# Reading the interface of a DUF6883 minibinder

How do you grip a surface that is both charged and greasy? This site on a DUF6883 domain-containing protein from Cytophagales mixes lysines and arginines with aromatic and aliphatic side chains. A binder must cover nonpolar surface while compensating any polar groups it takes away from water.

The target sequence: MHLPNFSNAYIDLKKLSEYCLNDDHPIGKYKARLFKSALNISKEHATILKNEILRKLPTSEAALGGKDHFGIRYSVNIKIVIFEKEAKVCTAWIIKEGESFPRLTSCYIKK

The starting minibinder, 76 residues long: GPPMTDEEVYDLALDLMGMMKQYSEKELQALVEENRGNPKFQQRVKAFIKIKRKYGDQDKEVLKEFFKEVRRIMNQ

Computed backbone of the complex, before any changes:
């Protein structure tokens, strides 16, 4: 299956720049270092990562993660190529109660 | 800025659980050793190891404990 309504998927750049790619984040620090080593990106490259994720959604398989009181969750493993480096990235999404489009909740380099 | 909402904490806890499932205990201990200059980070990784040891593949229990730990870390 594909991510439902992927053409309207929303990525808040702060999720990338202030968490996933932020080597000073209390929880996300190691994720940021892996993004740097695997794809040579840091928080300054949040827009590049966002655009590559969105571009790959139509051809990427999604897995249903389940429903909780915030909404329905999905994961999408995406092969990302940036600066001629390639890595598999797990992206996590929610379609919130009362909304119809997926929002990125996080991403990390997948082993 | 404003304190994190429960939804934001839950998102981080889910993310942490998914990411940590990729690593063995041995790999997580190596992460602790690689971060000798950051004792707060070391203690956080050690807490996550302890949770995984106690609950294993019991995802609901692991998520509940990760939620509590993330809330504590982010509200310090």
């Amino acid at each position: 299956m594909h991510l439902p309504n992927f053409s309207n998927a929303y990525i808040d750049l702060k999720k990338l720049s202030e968490y996933c790619l932020n080597d000073d984040h209390p929880i996300g620090k190691y994720k940021a270092r892996l993004f740097k080593s695997a794809l040579n990106i840091s928080k300054e490259h949040a827009t590049i990562l966002k655009n590559e994720i969105l571009r790959k959604l139509p051809t990427s398989e999604a897995a249903l993660g389940g429903k909780d009181h915030f909404g329905i969750r999905y994961s999408v493993n995406i092969k990302i190529v940036i600066f001629e480096k390639e890595a598999k990235v797990c992206t996590a999404w929610i379609i919130k109660e009362g909304e119809s489009f997926p929002r990125l909740t996080s991403c990390y380099i997948k082993k | 800025g404003p304190p994190m909402t429960d939804e934001e904490v839950y998102d981080l806890a889910l993310d942490l659980m998914g990411m940590m499932k990729q690593y063995s205990e041995k790999e997580l201990q190596a992460l602790v050793e690689e971060n000798r200059g950051n004792p707060k980070f070391q203690q956080r990784v050690k807490a996550f190891i302890k949770i995984k040891r106690k609950y294993g593949d019991q995802d609901k229990e692991v998520l509940k404990e990760f939620f509590k730990e993330v809330r504590r870390i982010m509200n310090q």

All structures and changes in binding here come from computation, not measurement. Every mutation is in the binder, and each design is built from and compared with the current lead, initially the starting sequence.

## Glu7 to Tyr, Asp15 to Glu

Q: Can the design with Glu7 to Tyr and Asp15 to Glu out-bind the current lead?

A: No, it is predicted to fall far short. Originally, Glu7 pairs with target Lys96, while Asp15 pairs with target Lys31 and hydrogen-bonds to target Tyr19 and Ser106. The mutant cannot be placed reliably, so contacts cannot tell us which mutation is responsible.

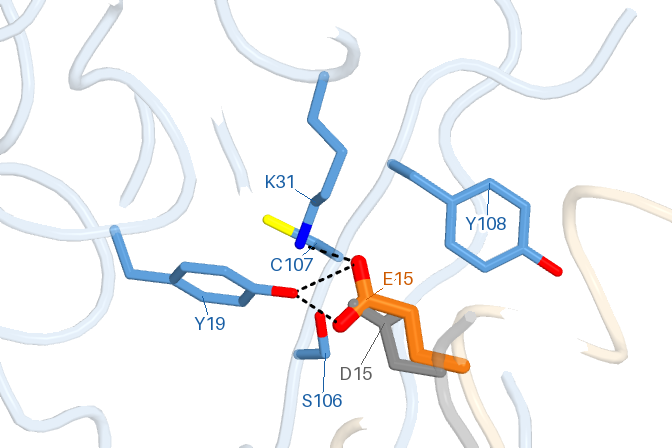
Asp15 to Glu, with the old side chain gray, the new one orange, and target residues including Tyr19, Lys31 and Ser106 blue. Dashes in these pictures mark polar contacts in a single prediction; the text follows the consensus of the predictions, so the two can differ.

## Leu12 to Met, Gln22 to Leu

Q: Do Leu12 to Met and Gln22 to Leu do anything to binding at all?

A: Not really; the prediction is neutral, and the lead stays. Met12 keeps leucine's contact with target Tyr19 and adds target His25 and Ile27. Leu22 still lies against target Tyr108 and Lys110 but lacks glutamine's side-chain hydrogen bonds to the target backbone. Gains and losses may cancel.

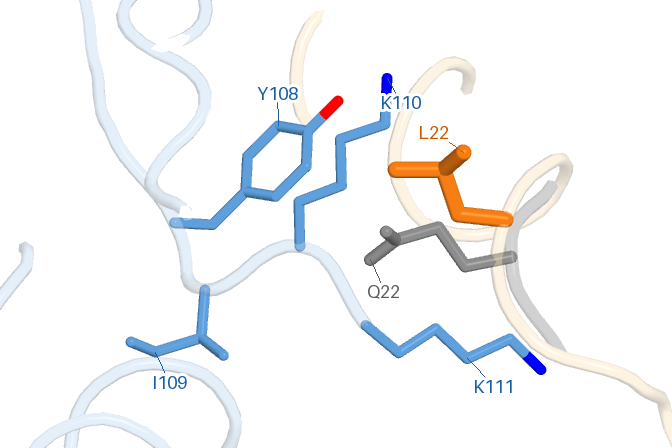
Gln22 to Leu beside target Tyr108, Ile109, Lys110 and Lys111.

## Asn35 to Ala, Asn38 to Glu

Q: Would the design with Asn35 to Ala and Asn38 to Glu bind weaker than the current lead, or stronger?

A: Stronger, the prediction says, and it becomes the lead. Ala35 gives up a hydrogen bond to target Arg33. In the nearby loop, where Asn38 only grazes target Lys29, Glu38 forms salt bridges with both these basic residues. That plausibly drives the gain, though neither mutation is tested alone.

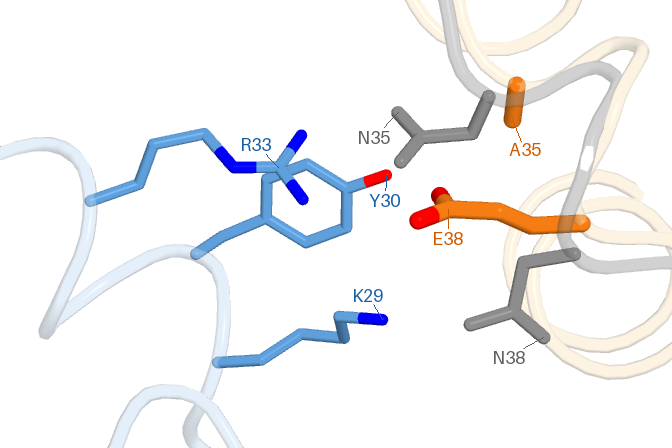
Asn38 to Glu and Asn35 to Ala near target Lys29, Tyr30 and Arg33.

## Asp15 to His, Val45 to Ile

Q: Do Asp15 to His and Val45 to Ile strengthen the binder's hold?

A: No, predicted binding gets much weaker. His15, in the first helix, hydrogen-bonds to target Thr105 but loses aspartate's polar bonds to target Tyr19, Lys31 and Ser106. Binder position 45 makes no lasting contact either way, so the broken network is the likelier cause.

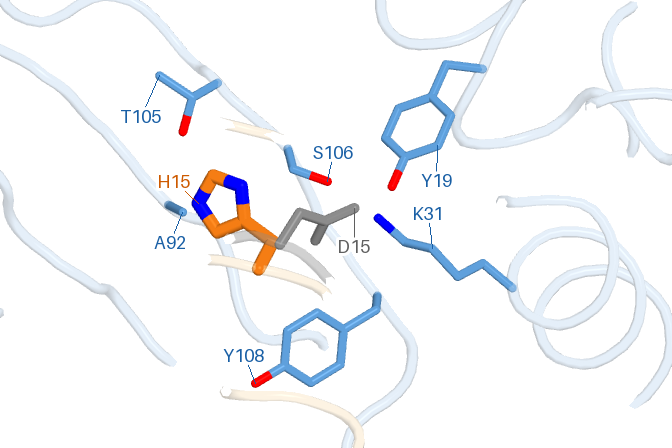
Asp15 to His among target Tyr19, Lys31, Thr105 and Ser106.

## Tyr23 to Lys

Q: Can the Tyr23 to Lys design out-bind the current lead?

A: No, it is a predicted tie, so tyrosine stays. Tyr23 leans from a loop onto target Lys111, whereas lysine finds no stable partner, and binder Gln22 loses its hydrogen bonds to the target backbone. These contacts appear to be dispensable here.

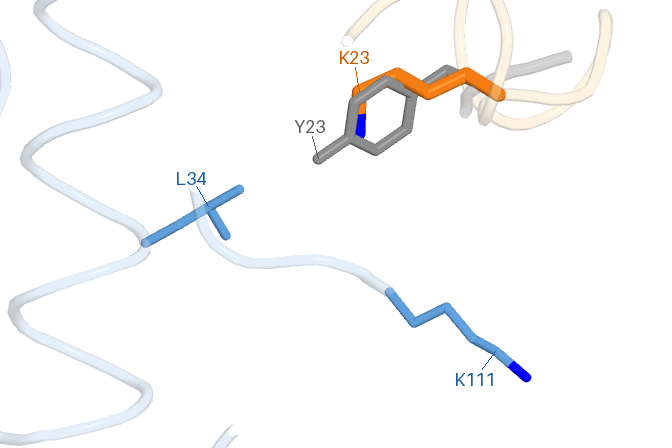
Tyr23 to Lys near target Leu34 and Lys111.

## Glu38 to Asn, Phe41 to Met

Q: Do Glu38 to Asn and Phe41 to Met affect binding at all?

A: Yes, they are predicted to weaken it. Met41 touches target Lys29 and Tyr30 as phenylalanine does, but Asn38 loses the salt bridges to target Lys29 and Arg33. The missing charge probably matters, even though binder Glu34 takes over the arginine.

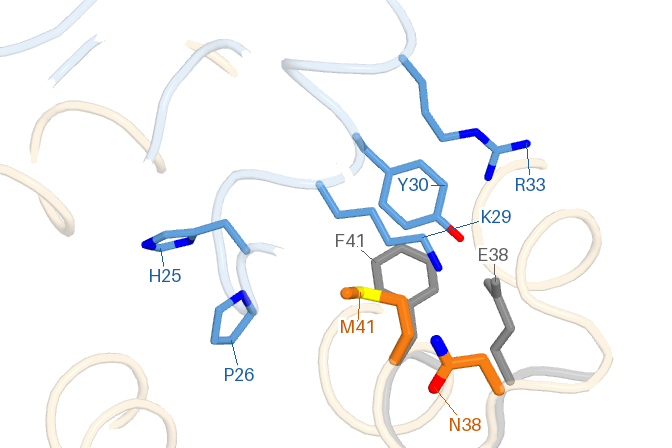
Phe41 to Met and Glu38 to Asn beside target Lys29, Tyr30 and Arg33.

## Glu7 to Trp

Q: Would the Glu7 to Trp design bind weaker than the current lead, or stronger?

A: Far weaker, as computed. Early in the first helix, tryptophan spreads across target Phe70, Ile94 and Lys96 but cannot form glutamate's salt bridge to that lysine. Extra nonpolar contact seems a poor trade for the charge pair.

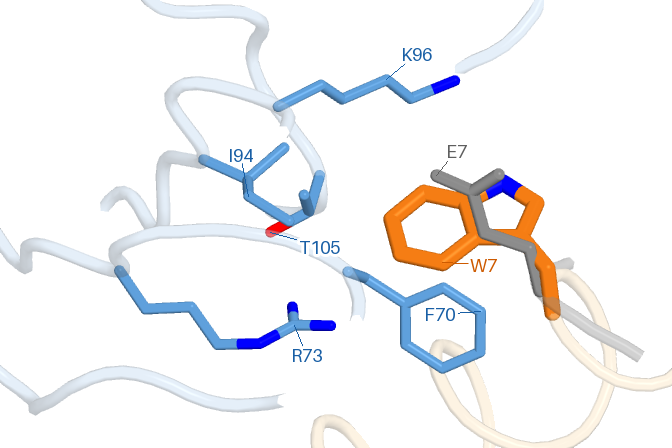
Glu7 to Trp beside target Phe70, Ile94 and Lys96.

## Glu7 to Ser

Q: Does Glu7 to Ser strengthen the binder's hold?

A: No, modelled binding gets weaker. Serine still touches target Phe70 but loses the bridge to target Lys96. Since small and large neutral replacements both suffer, charge probably matters, with tryptophan's bulk perhaps adding a further cost.

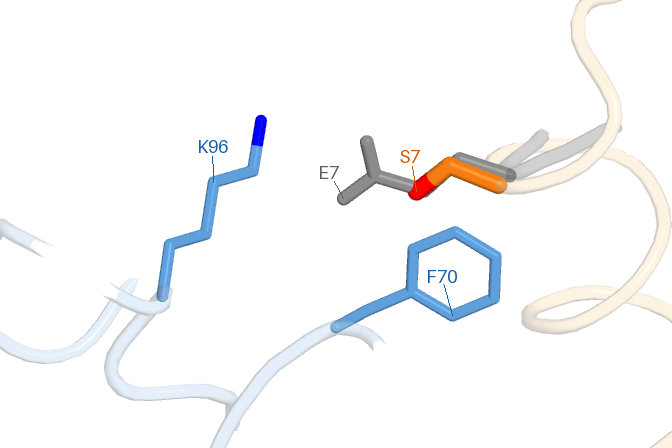
Glu7 to Ser with target Phe70 and Lys96.

## Asp15 to Tyr, Leu31 to Trp

Q: Can the design with Asp15 to Tyr and Leu31 to Trp out-bind the current lead?

A: No, its predicted binding falls far short. Trp31, in the second helix, keeps leucine's contact with target Tyr30 and adds target Leu34. Tyr15 rests against target Ala92, Ser106 and Tyr108 without aspartate's hydrogen bonds or salt bridge. That loss is the likely cause, although Trp31 may contribute.

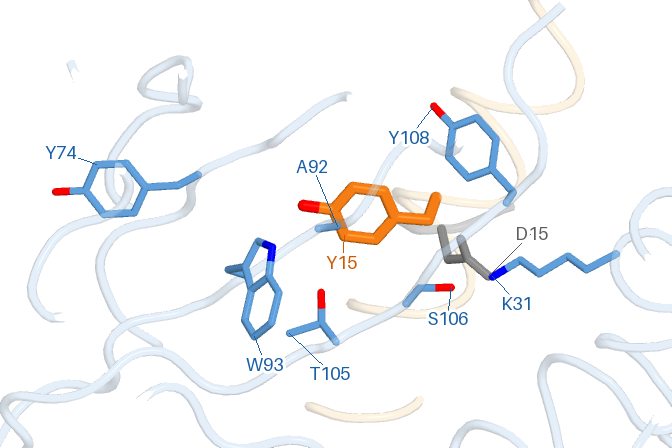
Asp15 to Tyr among target Lys31, Ala92, Ser106 and Tyr108.

## Glu7 to Asp, Asp15 to Leu

Q: Do Glu7 to Asp and Asp15 to Leu do anything to binding?

A: Yes, they sharply weaken predicted binding, and no trustworthy bound arrangement emerges. Asp7 shortens the acid facing target Lys96, while Leu15 offers nothing polar to target Tyr19, Lys31 or Ser106. Chemistry points mainly to the leucine, but no contacts are available to confirm this.

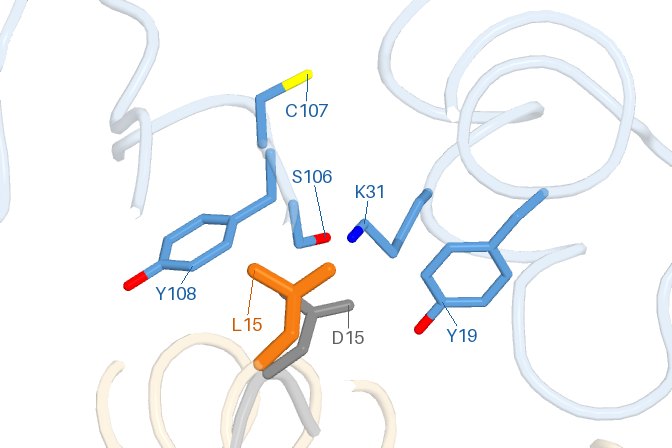
Asp15 to Leu, overlaid on the earlier design's pose, near target Tyr19, Lys31 and Ser106.

## Phe48 to Tyr

Q: Would the Phe48 to Tyr design bind weaker than the current lead, or stronger?

A: Stronger, by prediction, making it the new lead. Phe48, in the third helix, only brushes target Ile27, and tyrosine has no persistent target partner, so direct contacts do not explain the gain. Elsewhere, binder Phe41 shifts from target Lys29 to Ile27, and binder Glu34 replaces Glu38 in pairing with target Arg33.

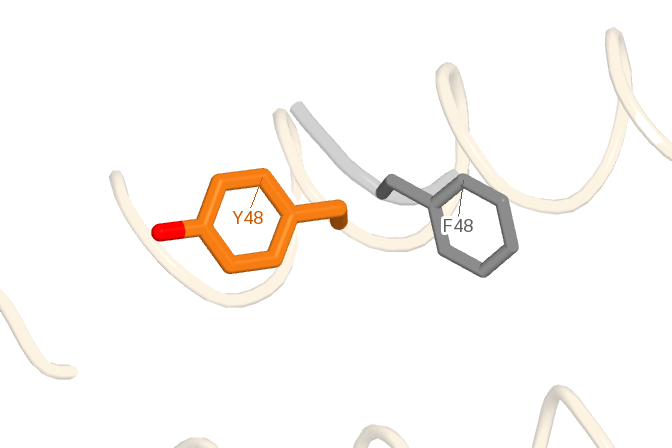
Phe48 to Tyr, with the old binder overlaid on the new pose and no target residue near enough to draw.

## Glu7 to Asp, Tyr23 to Gly

Q: Do Glu7 to Asp and Tyr23 to Gly strengthen the binder's hold?

A: No, binding is expected to weaken. Asp7 retains both the contact with target Phe70 and the bridge to target Lys96, while Gly23 nearly loses touch with target Lys111. The shorter acid may pair less well, or glycine may loosen the loop; this design cannot separate the two.

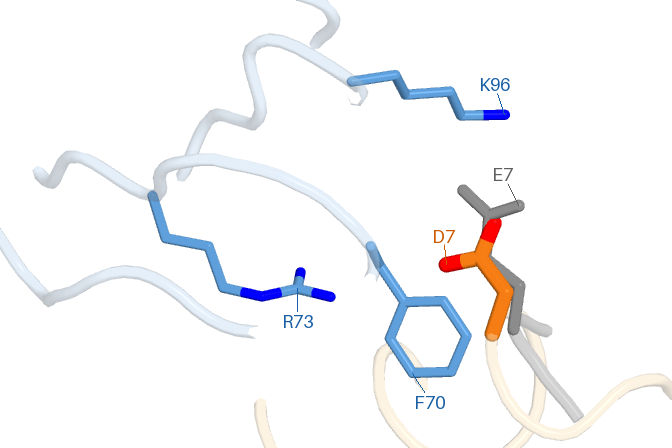
Glu7 to Asp near target Phe70, Arg73 and Lys96.

## Gln22 to Glu

Q: Can the Gln22 to Glu design out-bind the current lead?

A: No, it is predicted to fall short. At the end of the first helix, glutamate gains a salt bridge to target Lys110 but loses the hydrogen bond to the backbone of target Ile109. The new pair may not repay the cost of partly burying a charge.

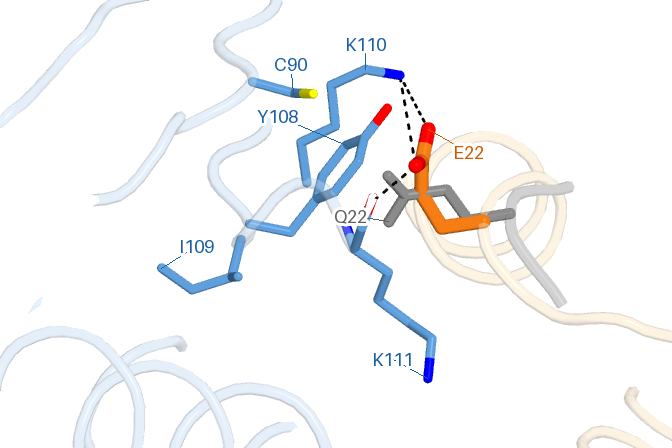
Gln22 to Glu beside target Tyr108, Ile109, Lys110 and Lys111.

## Asp6 to Gly, Asp11 to Glu

Q: Do Asp6 to Gly and Asp11 to Glu change binding at all?

A: Not really; the computed effect is neutral, and neither is kept. Gly6 gives up only a glancing contact with target Phe70. Glu11 preserves the bridge to target Arg73 and reaches target Thr105, a gain perhaps offset as binder Tyr10 leaves target Asp68 and Arg73.

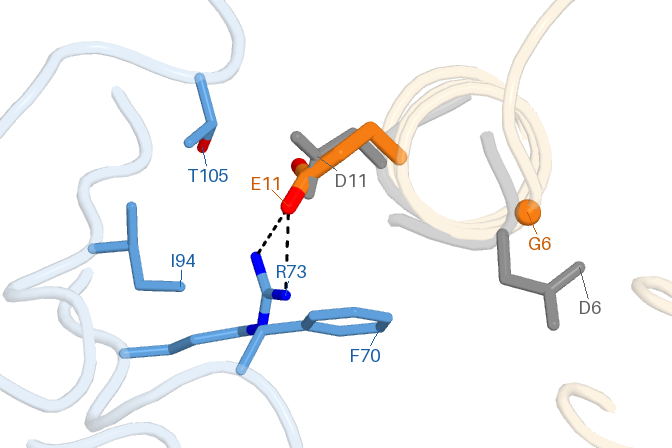
Asp11 to Glu and Asp6 to Gly near target Phe70, Arg73 and Thr105.

## Leu12 to Phe, Glu38 to Asp

Q: Would the design with Leu12 to Phe and Glu38 to Asp bind weaker than the current lead, or stronger?

A: Weaker, according to the prediction. Phe12 meets target Ile27 more fully than leucine does, but Asp38 loses the bridge to target Lys29, probably for lack of reach. Binder Gly18 also loses its backbone hydrogen bond to target Tyr108, and either mutation could be responsible.

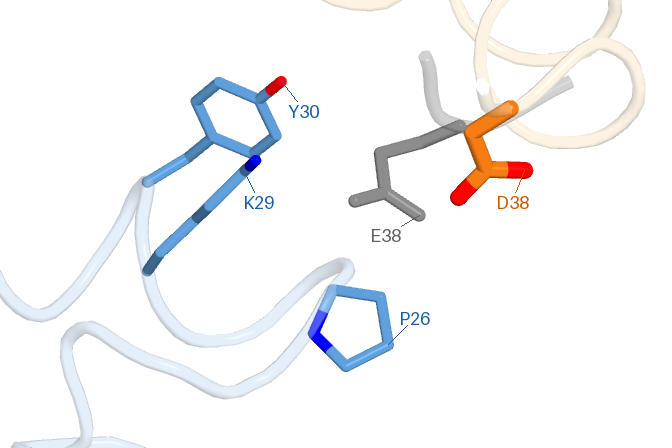
Glu38 to Asp beside target Pro26, Lys29 and Tyr30.

## Glu34 to Asp, Arg44 to Leu

Q: Do Glu34 to Asp and Arg44 to Leu strengthen the binder's hold?

A: Yes, they strengthen predicted binding, and both are kept. Asp34 preserves the bridge to target Arg33. Leu44 settles against target Ile27, which arginine only skims, and binder Met74 joins it, while binder Ala35 and Glu38 close onto target Tyr30. Better nonpolar coverage and less positive charge may both help, though neither mutation is isolated.

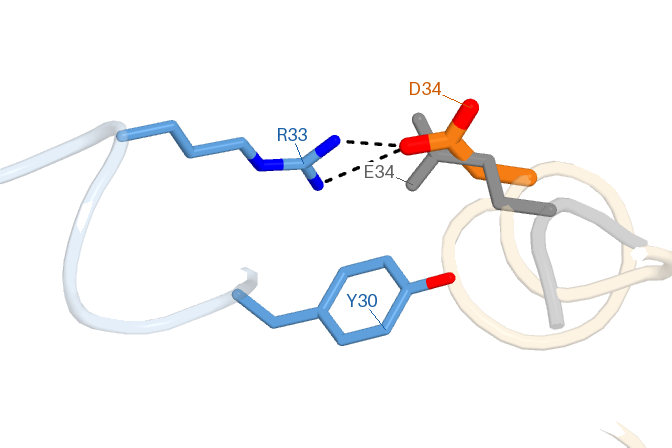
Glu34 to Asp with target Tyr30 and Arg33.

## What this target wants

The best design carries Glu34 to Asp, Asn35 to Ala, Asn38 to Glu, Arg44 to Leu and Phe48 to Tyr. It is predicted to bind far better than the start, with a confidently modelled interface.

Its sequence: GPPMTDEEVYDLALDLMGMMKQYSEKELQALVEDARGEPKFQQLVKAYIKIKRKYGDQDKEVLKEFFKEVRRIMNQ

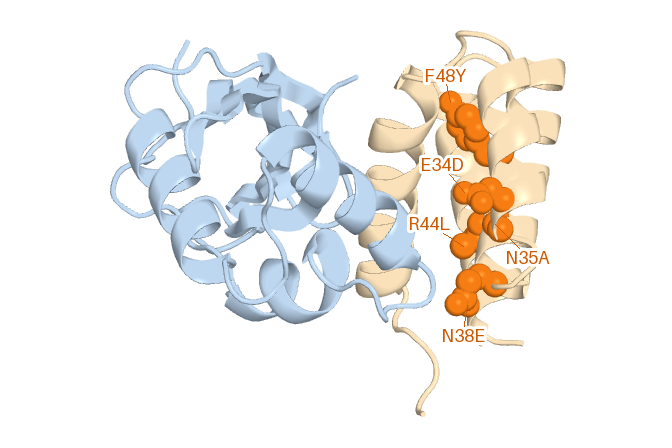
The final complex, with the target pale blue, the binder pale orange and side chains that differ from the start as orange spheres.

The predictions favor well-placed acids along the binder's first helix: Glu7 for target Lys96, either acid at position 11 for target Arg73, and Asp15 for target Tyr19, Lys31 and Ser106. Every design replacing Asp15 fares far worse, although each carries a second mutation.

Farther along, they favor an acid at binder position 34 for target Arg33, glutamate's reach at 38 for target Lys29, and nonpolar Ala35, Phe41, Leu44 and Met74 around target Ile27 and Tyr30. Binder Tyr48 is favored for reasons the contacts leave unclear.

They argue against trading the binder's paired acids for neutral side chains, however much surface those cover. Nor is every new salt bridge a gain: binder position 22 is predicted to do better with glutamine than glutamate, even beside the target's lysines.